Q: The target is the uracil-DNA glycosylase-like domain-containing protein from Campylobacterota, and the chain shown may be one domain of it.
Target sequence: MSKLSHPFEPIVFDDTEILILGTFPSIDSFDKAFYYAHPRNQFWPILSEITGYPVNNRDQKIWLLKSSKLGLWDMVQGCSRSNSLDSSLREIEVNDILALLQKYPSIRKILFTGRKAQDLFEKHYGDLKIERDYLPSPSPAYAGMSYKQKVKEYREKINVGR
Starting binder, a minibinder of 85 residues: SEELTEEEQRQQLKAMRLYFELEDALSDLEEMLAMGGEVSPAALRQSIEEAEKMLREIKRKYSRYLDPADIEELEQRLQRIIEAQ

Co-folded model of the target and the binder:
């Protein structure tokens, strides 16, 4: 297979209820081989605050996900035509979300952290009858919502503390 | 026939990551503009500058790994954002 592909492995457990989907790993996430790894990204601090679990290292982050019944993946698998250096991103191959949902039927809800992820899901899986919603961007560059406002939205949509 | 070299694959992956990062940043900017008066002008300008840096990096380092039409689309979105402020 000459296809260029770099989604992280999904982090999903037998009792995962909510799958959180981004678009594609950032450069920092790829370099550190873990989701949302940029030091200024607000994802892990927000999850730590709403769940009460620490996030100082990878094992703690994985334990937070398992204990909170959360899963992580991304929508983009890669370019389906990797024999050309200038392959069009309009020919994006998406991850097989349906196969994942069939393997983990406990997943009842999908939350997107990127608008492109949401758009790709609706394009490829719009007929699926699974509840889905959008989380505010955890990037500190998204200044339309304060950190505290993002914590409130995440808590409400992840249903921790409802 | 042989596939892309390991280094070429690594560079194409970096290009894709930066492209999607810029695309999400542009969507964030569009949401900030739609919110109207509650967004600090300084925060908006800083976010625009970060998007401009990402676009310049794509054009300087990664243009051979991306379809020119995809780059042009992001550039046009950024220009519309700049003109709207």
């Amino acid at each position: 297979m000459s296809k260029l592909s770099h989604p992280f492995e999904p982090i999903v457990f037998d009792d995962t209820e909510i799958l959180i989907l981004g678009t594609f790993p950032s450069i920092d996430s790829f370099d550190k081989a873990f989701y949302y790894a940029h030091p200024r990204n607000q994802f892990w601090p927000i999850l730590s605050e709403i769940t009460g679990y620490p996030v100082n290292n990878r094992d703690q982050k994985i334990w937070l996900l398992k204990s909170s019944k959360l899963g992580l993946w991304d929508m983009v698998q890669g370019c389906s035509r990797s024999n050309s250096l200038d392959s069009s991103l309009r020919e994006i191959e998406v991850n097989d979300i349906l196969a994942l949902l069939q393997k983990y039927p406990s997943i009842r809800k999908i939350l997107f952290t990127g608008r492109k992820a949401q758009d790709l899901f609706e394009k490829h899986y719009g007929d699926l009858k699974i509840e889905r919603d959008y989380l505010p961007s955890p990037s500190p560059a998204y200044a339309g919502m304060s950190y505290k406002q993002k914590v409130k939205e995440y808590r409400e949509k992840i249903n921790v503390g409802r | 026939s042989e596939e892309l070299t390991e280094e070429e694959q690594r560079q194409q992956l970096k290009a894709m990551r930066l492209y999607f990062e810029l695309e999400d940043a542009l969507s964030d900017l569009e949401e900030m503009l739609a919110m109207g008066g509650e967004v600090s002008p300084a925060a908006l300008r800083q976010s625009i500058e970060e998007a401009e840096k990402m676009l310049r990096e794509i054009k300087r380092k990664y243009s051979r790994y991306l379809d020119p039409a995809d780059i042009e689309e992001l550039e046009q979105r950024l220009q519309r954002i700049i003109e709207a402020q």
Structures and binding outcomes alike are predictions computed by a model, not laboratory measurements. Each mutation is tried on the best design so far, the incumbent, which at first is the starting binder. Trial 1 is L4K, in the loop before the binder's helix 1. Would you keep the L4K variant or drop it?

A: Either way; predicted binding doesn't shift, so the incumbent stays. The binder's Leu4 lies against the target's Leu85, a small greasy contact at the edge of the interface. Lys4 has no lasting contact with the target. A likely reading is that this edge contact contributes little, so a charged, flexible side chain pointing into water costs nothing noticeable.

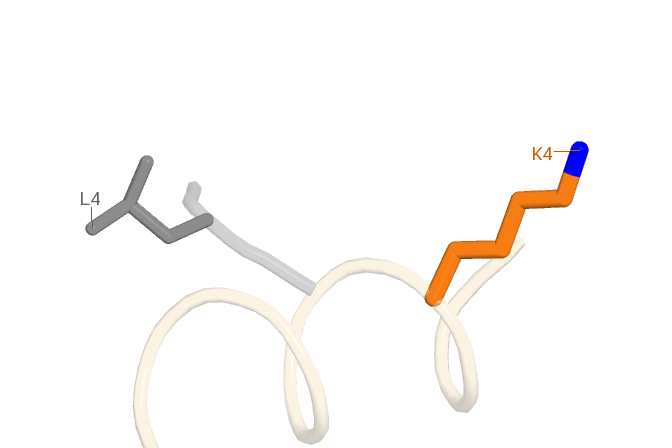
Trial 1, L4K: the old side chain is gray and the new one orange, with the old binder laid onto the new pose; target residues are blue in these close-ups, but none is near enough to be drawn here. Only one of the repeated predictions is pictured each time, with dashes for its possible hydrogen bonds; some don't hold up in repeat predictions, and the text doesn't count them.

Q: Trial 2 is R17Y, in helix 1 of the binder. If the R17Y variant were made, would it lose grip on the target?

A: No, its grip is predicted to stay the same, and Arg17 remains. In the incumbent, Arg17 lies along the target's Phe24 and Phe30. Tyr17 reaches Phe24, Pro25, Ser26 and Ile27 but gives up Phe30. Elsewhere, the binder's Arg10 gains a salt bridge with the target's Asp31, while its Asp28 loses a hydrogen bond to Ser137. The aromatic ring suits this greasy surface, but perhaps its new contacts only make up for the ones it loses.

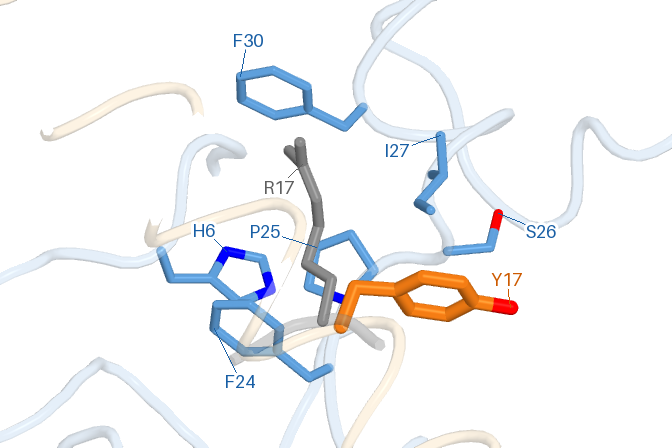
Trial 2, R17Y, beside the target's Phe24, Pro25, Ser26, Ile27 and Phe30.

Q: Trial 3 is Y65R, near the end of the binder's helix 2. Does Y65R favour or disfavour binding to the target?

A: It does neither, as far as the model can tell, and the incumbent carries on. Tyr65 sits against the target's Leu85, whereas Arg65 finds no stable partner there. The binder's Leu4 and Glu8 also let go of Leu85. Since the predicted outcome doesn't move even so, this patch around Leu85 probably adds little to binding.

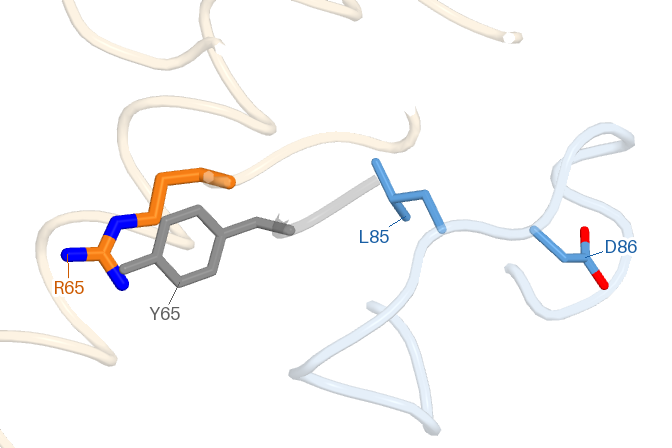
Trial 3, Y65R, with the target's Leu85 and Asp86.

Q: Trial 4 returns to that position with the opposite charge: Y65E. Were the binder to carry Y65E, how would it fare against the target relative to the incumbent?

A: Likely on par with it, by the model's estimate, so Tyr65 is retained. The contact with Leu85 disappears again, and Glu65 only grazes the target's Ser87. Leu4 and Glu8 lose Leu85 as they do with Arg65, while the binder's Asp24 gains a side-chain hydrogen bond to the backbone of the target's Lys116. With a positive and a negative residue both tolerated, the side chain at 65 seems to matter little.

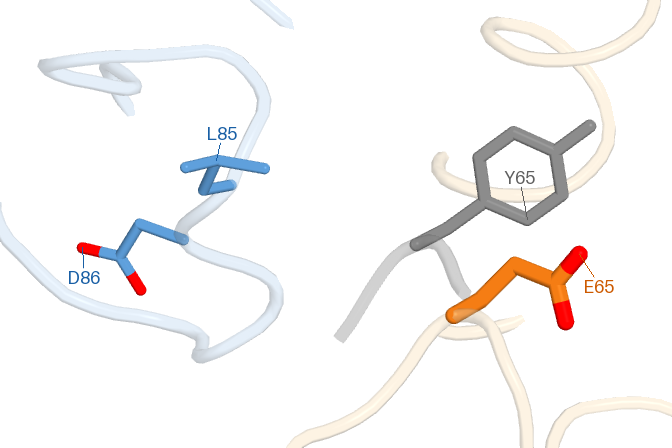
Trial 4, Y65E, with the target's Leu85 and Asp86.

Q: Trial 5 is M32E, towards the end of the binder's helix 1. Would the M32E variant bind the target weaker than the incumbent, or stronger?

A: Weaker, most likely, according to the prediction, so Met32 stays. Met32 nestles against the target's Tyr142 and Ala143. Glu32 swaps that for a hydrogen bond to Tyr142. Some contacts appear elsewhere, including the binder's Lys14 against Ile27 and Val39 against Gly144, but they don't rescue the design. The probable reason is that a charged group is a poor substitute for a greasy one here, even with a hydrogen bond in return.

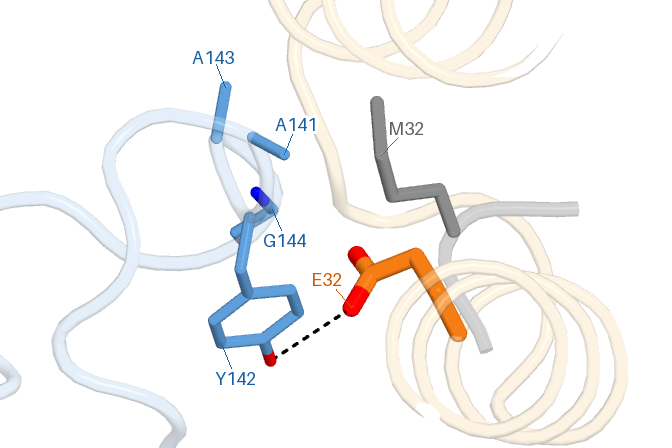
Trial 5, M32E, with the target's Ala141, Tyr142, Ala143 and Gly144.

Q: Trial 6 is M16D, in the middle of helix 1's target-facing side. Would you keep the M16D variant or drop it?

A: Drop it; binding is predicted to suffer badly. Met16 fills a space lined by the target's Phe24, Gly78, Cys79 and Leu89. The model can't place Asp16 reliably, so its new contacts can't be read. Still, Asp is short and negatively charged, and it would probably leave this mostly greasy space poorly filled while losing contact with water.

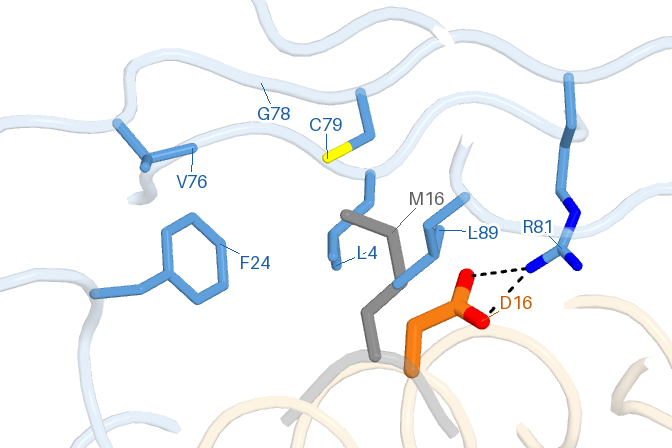
Trial 6, M16D, among the target's Leu4, Phe24, Val76, Gly78, Cys79, Arg81 and Leu89.

Q: Trial 7 is R64Q, late in the binder's helix 2. If the R64Q variant were made, would it lose grip on the target?

A: No, its predicted grip stays the same, and the incumbent is unchanged. Arg64 brushes the target's Leu85 and Asp86; Gln64 brushes only Leu85. The binder's Asp24 picks up contacts with Gly114 and the backbone of Arg115, while Glu8 leaves Leu85 and Met16 leaves Gly78. With so light a contact to begin with, removing the positive charge probably has little to disrupt.

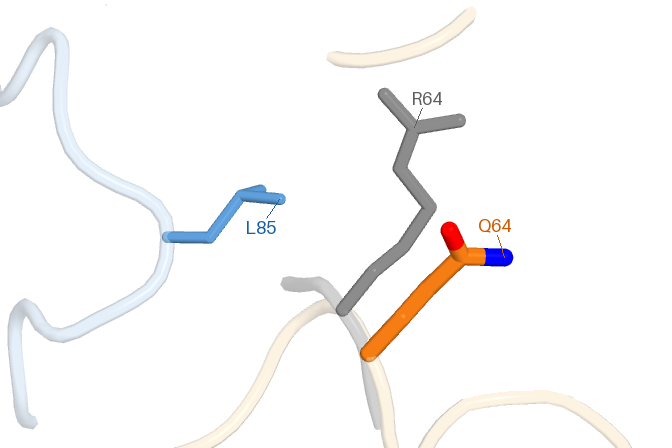
Trial 7, R64Q, with the target's Leu85.

Q: Trial 8 is A69E, at the start of the binder's short helix 3. Does A69E favour or disfavour binding to the target?

A: It does neither in the prediction, so Ala69 stays. Ala69 just grazes the target's Arg90, and Glu69 forms a salt bridge with it. The binder's Glu50 also comes to rest against Ala141, while Asp28 loses its hydrogen bond to Ser137. The opposite charges match well, but a salt bridge at an exposed edge may gain little, because both partners give up water to form it.

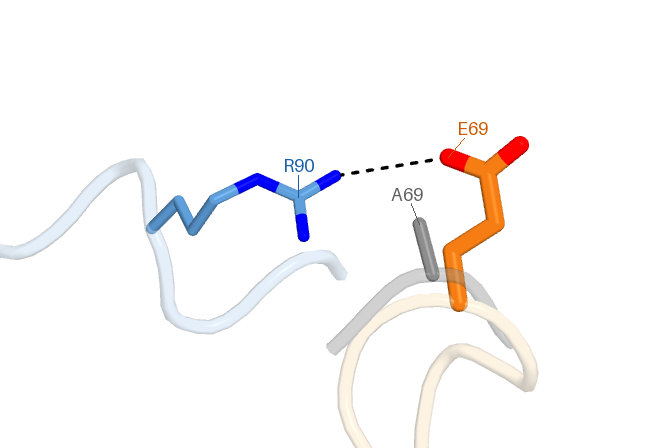
Trial 8, A69E, with the target's Arg90.

Q: Trial 9 is D67N, in the loop between the binder's helices 2 and 3. Were the binder to carry D67N, how would it fare against the target relative to the incumbent?

A: Likely better, the model predicts, so D67N is carried forward in the new incumbent. Asp67 rests against the target's Ser88, while Asn67 lightly touches Asp86, Ser87 and Ser88. Elsewhere, the binder's Arg17 reaches Ser26, and Asp24 gains a side-chain hydrogen bond to the backbone of Arg115. The direct contact is no firmer than before, so the gain may come from removing a negative charge close to the target's own Asp86.

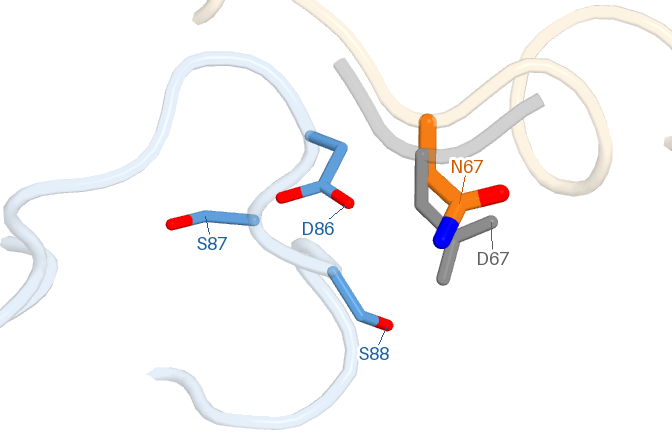
Trial 9, D67N, with the target's Asp86, Ser87 and Ser88.

Q: Trial 10 goes back to position 16 in helix 1, now with M16F. Would the M16F variant bind the target weaker than the incumbent, or stronger?

A: Weaker, most likely, in the model's view, so Met16 remains. Phe16 holds on to the target's Cys79 and Leu89 and adds Ser87, but loses Phe24 and Gly78. Two neighbouring contacts go as well: the binder's Tyr65 with Leu85, and Leu66 with Leu89. Phe is as greasy as Met, so shape is the likelier problem: a rigid ring seems to fit this space less well than a slim, flexible chain.

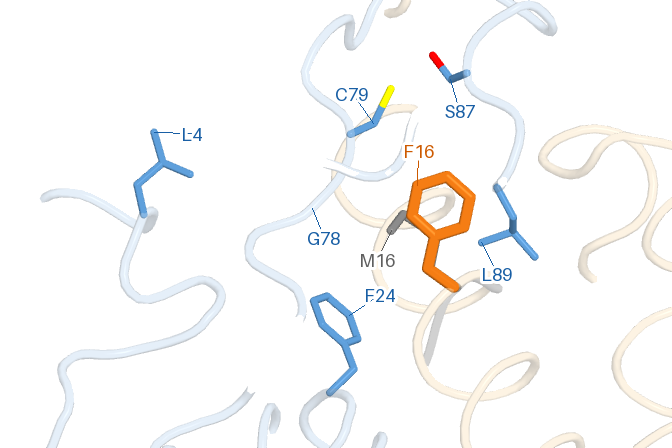
Trial 10, M16F, among the target's Leu4, Phe24, Gly78, Cys79, Ser87 and Leu89.

Q: Trial 11 returns to position 17, next along helix 1, with R17M. Would you keep the R17M variant or drop it?

A: Keep it; binding is predicted to improve by a large margin, and the new incumbent carries both D67N and R17M. In the previous incumbent, Arg17 lies along Phe24, Pro25, Ser26, Ile27 and Phe30 of the target, and its side chain hydrogen-bonds to the backbone of Pro25. Met17 gives up that bond but keeps all five neighbours. The binder's Arg10 now also meets Phe30, and Leu13 meets both Phe24 and Phe30. An uncharged, flexible chain probably suits this greasy strip better than Arg, which has to bury a charge.

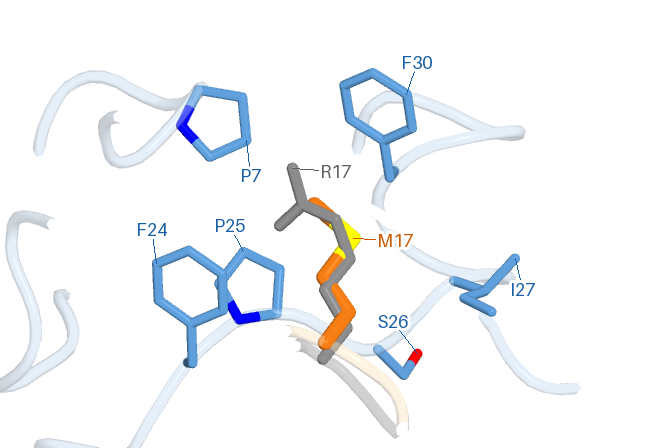
Trial 11, R17M, among the target's Pro7, Phe24, Pro25, Ser26, Ile27 and Phe30.

Q: Trial 12 is D70Y, in the binder's helix 3. If the D70Y variant were made, would it lose grip on the target?

A: Yes, its grip is predicted to loosen, so Asp70 stays. In this incumbent Asp70 only skims the target's Leu89, while Tyr70 lies firmly against it. On contacts alone that looks like a gain, so they don't explain the result.

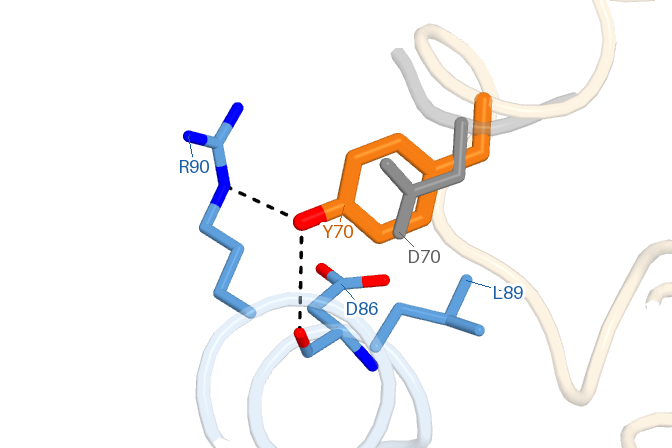
Trial 12, D70Y, with the target's Asp86, Leu89 and Arg90.

Q: Trial 13 puts A69E, in helix 3, onto the current incumbent, which has Met17 and Asn67. Does A69E favour or disfavour binding to the target here?

A: Neither, by the prediction, and Ala69 is kept. Ala69 has no lasting contact with the target in this incumbent, and Glu69 again makes a salt bridge with the target's Arg90. The result matches the one in the earlier background, which supports the idea that this outlying charge pair is worth little overall.

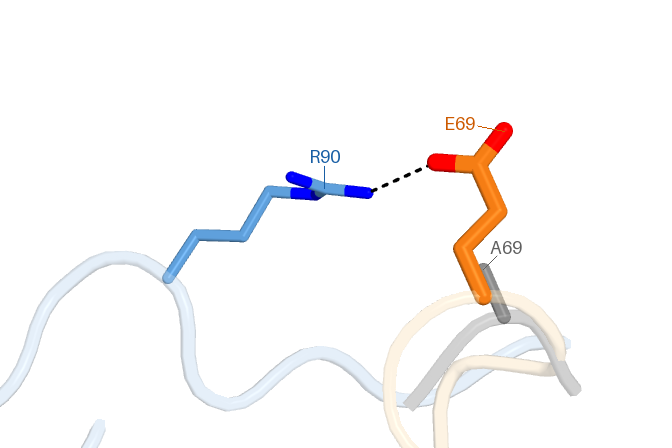
Trial 13, A69E on the incumbent with Met17 and Asn67, with the target's Arg90.

Q: Trial 14 is E31D, in the later part of helix 1. Were the binder to carry E31D, how would it fare against the target relative to the incumbent?

A: Likely on par, the model suggests, so Glu31 stays. Glu31 forms a salt bridge with the target's Arg115, and Asp31 forms it too, despite being shorter. The binder's Leu4 also moves against Asn83. Keeping the same charge and the same partner probably explains why so little changes.

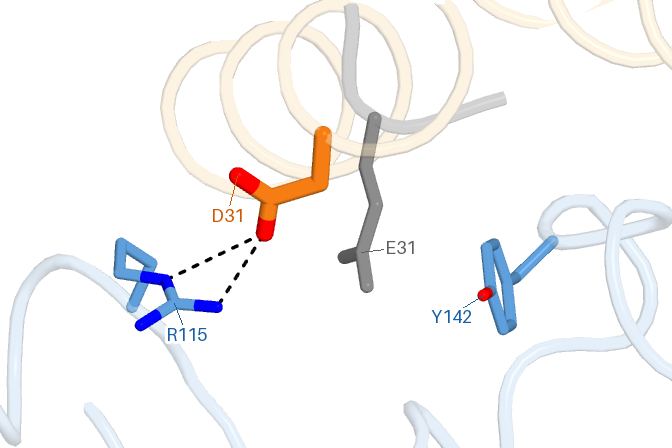
Trial 14, E31D, with the target's Arg115 and Tyr142.

Q: Trial 15 is Q9M, near the start of helix 1. Would the Q9M variant bind the target weaker than the incumbent, or stronger?

A: Probably neither; the two are predicted to be roughly equal, and Gln9 remains. Gln9 makes only light contact with the target's Leu4, and Met9 touches Ser2 and Leu4 just as lightly. The binder's Glu73 gains a salt bridge with Arg90. A greasier side chain probably can't help much where it buries so little.

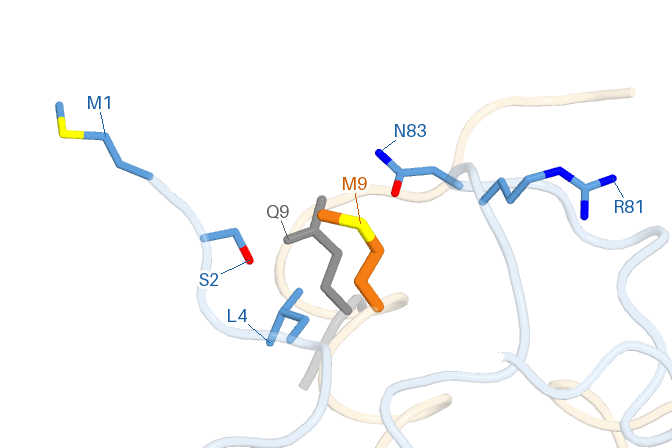
Trial 15, Q9M, with the target's Met1, Ser2, Leu4, Arg81 and Asn83.

Q: Trial 16 is L4Y, back in the loop before helix 1. Would you keep the L4Y variant or drop it?

A: Either way; binding isn't predicted to shift, so Leu4 stays. The binder's Leu4 now rests against the target's Arg81, and Tyr4 has no dependable contact. Arg10 gains a salt bridge with Asp31. As with L4K, losing the contact at this position has no visible cost, so it is probably a minor one.

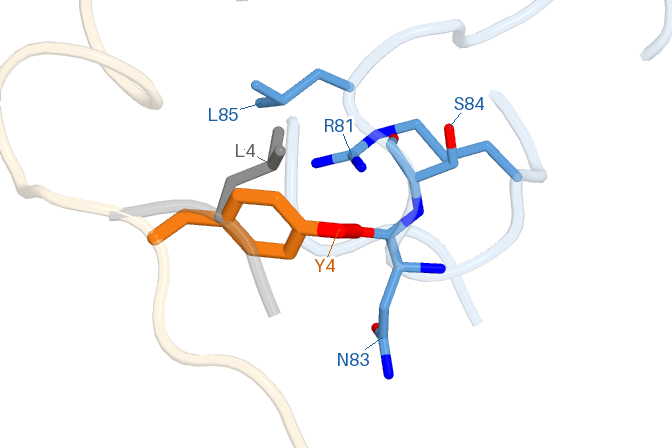
Trial 16, L4Y, with the target's Arg81, Asn83, Ser84 and Leu85.

Q: Trial 17 is E2I, close to the binder's first residue. If the E2I variant were made, would it lose grip on the target?

A: No, its grip is predicted to stay the same, and the incumbent stands. The backbone of Glu2 hydrogen-bonds to the target's Asn83, while Ile2 merely brushes that residue. A single hydrogen bond near a loose chain end is probably worth little.

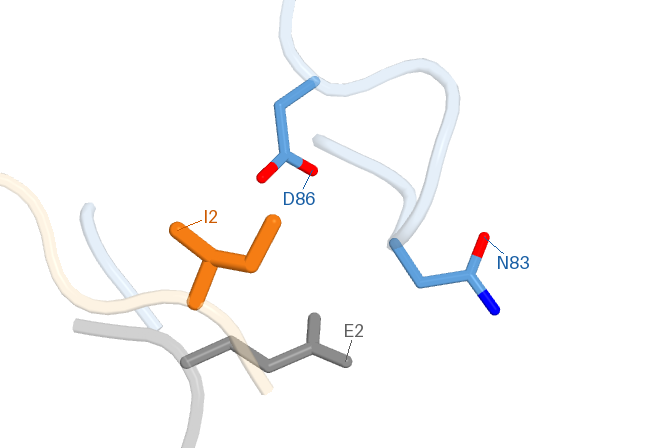
Trial 17, E2I, with the target's Asn83 and Asp86.

Q: Which design is the overall best, then?

A: It is the incumbent with D67N and R17M, predicted to bind far better than the starting binder.
Final binder sequence: SEELTEEEQRQQLKAMMLYFELEDALSDLEEMLAMGGEVSPAALRQSIEEAEKMLREIKRKYSRYLNPADIEELEQRLQRIIEAQ

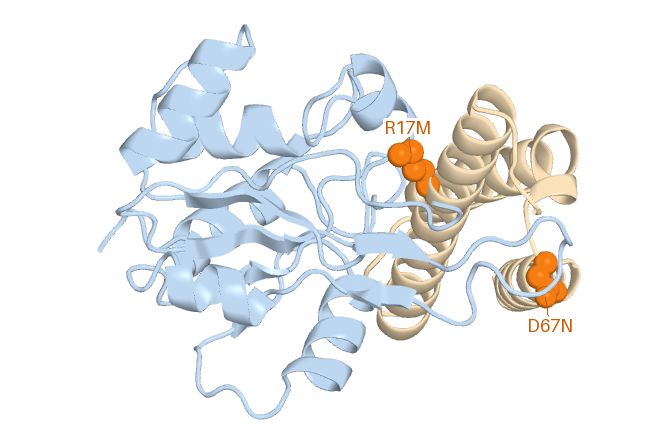
The whole final complex, with the target in pale blue, the binder in pale orange, and the side chains that differ from the start shown as orange spheres.

Q: What does this target want from a binder?

A: The predictions favor a helix 1 that lays flexible, greasy side chains along the target. Position 16 is the most sensitive one tested: Met suits the space near Phe24, Cys79 and Leu89, Phe is predicted to be worse, and Asp far worse. At 17, Met is favored along the strip from Phe24 to Phe30. Arg is predicted to be much weaker there, and Tyr only matched Arg, though in the earlier background with Asp67. At 32, Met against Tyr142 is favored over Glu.

Charge helps only in the right place. Position 31 can hold Arg115 with either Glu or Asp. At 67, near Asp86, neutral Asn is favored over Asp. An added salt bridge from 69 to Arg90 brings no predicted gain in either background.

Positions 2, 4, 9, 64 and 65 tolerate the changes tried, so they look like poor places to seek large gains. Position 70 is less forgiving: Tyr is best avoided there, for reasons the contacts don't show. The binder's Phe20, which reaches several target residues including Phe24 and Ile92, and Glu23, which pairs with Lys116, also look important in the final model, but no mutation tests them.

In short, the predictions favor keeping acids out of the greasy groove, not forcing a rigid ring into position 16, and not counting on extra contacts at the edge to strengthen binding.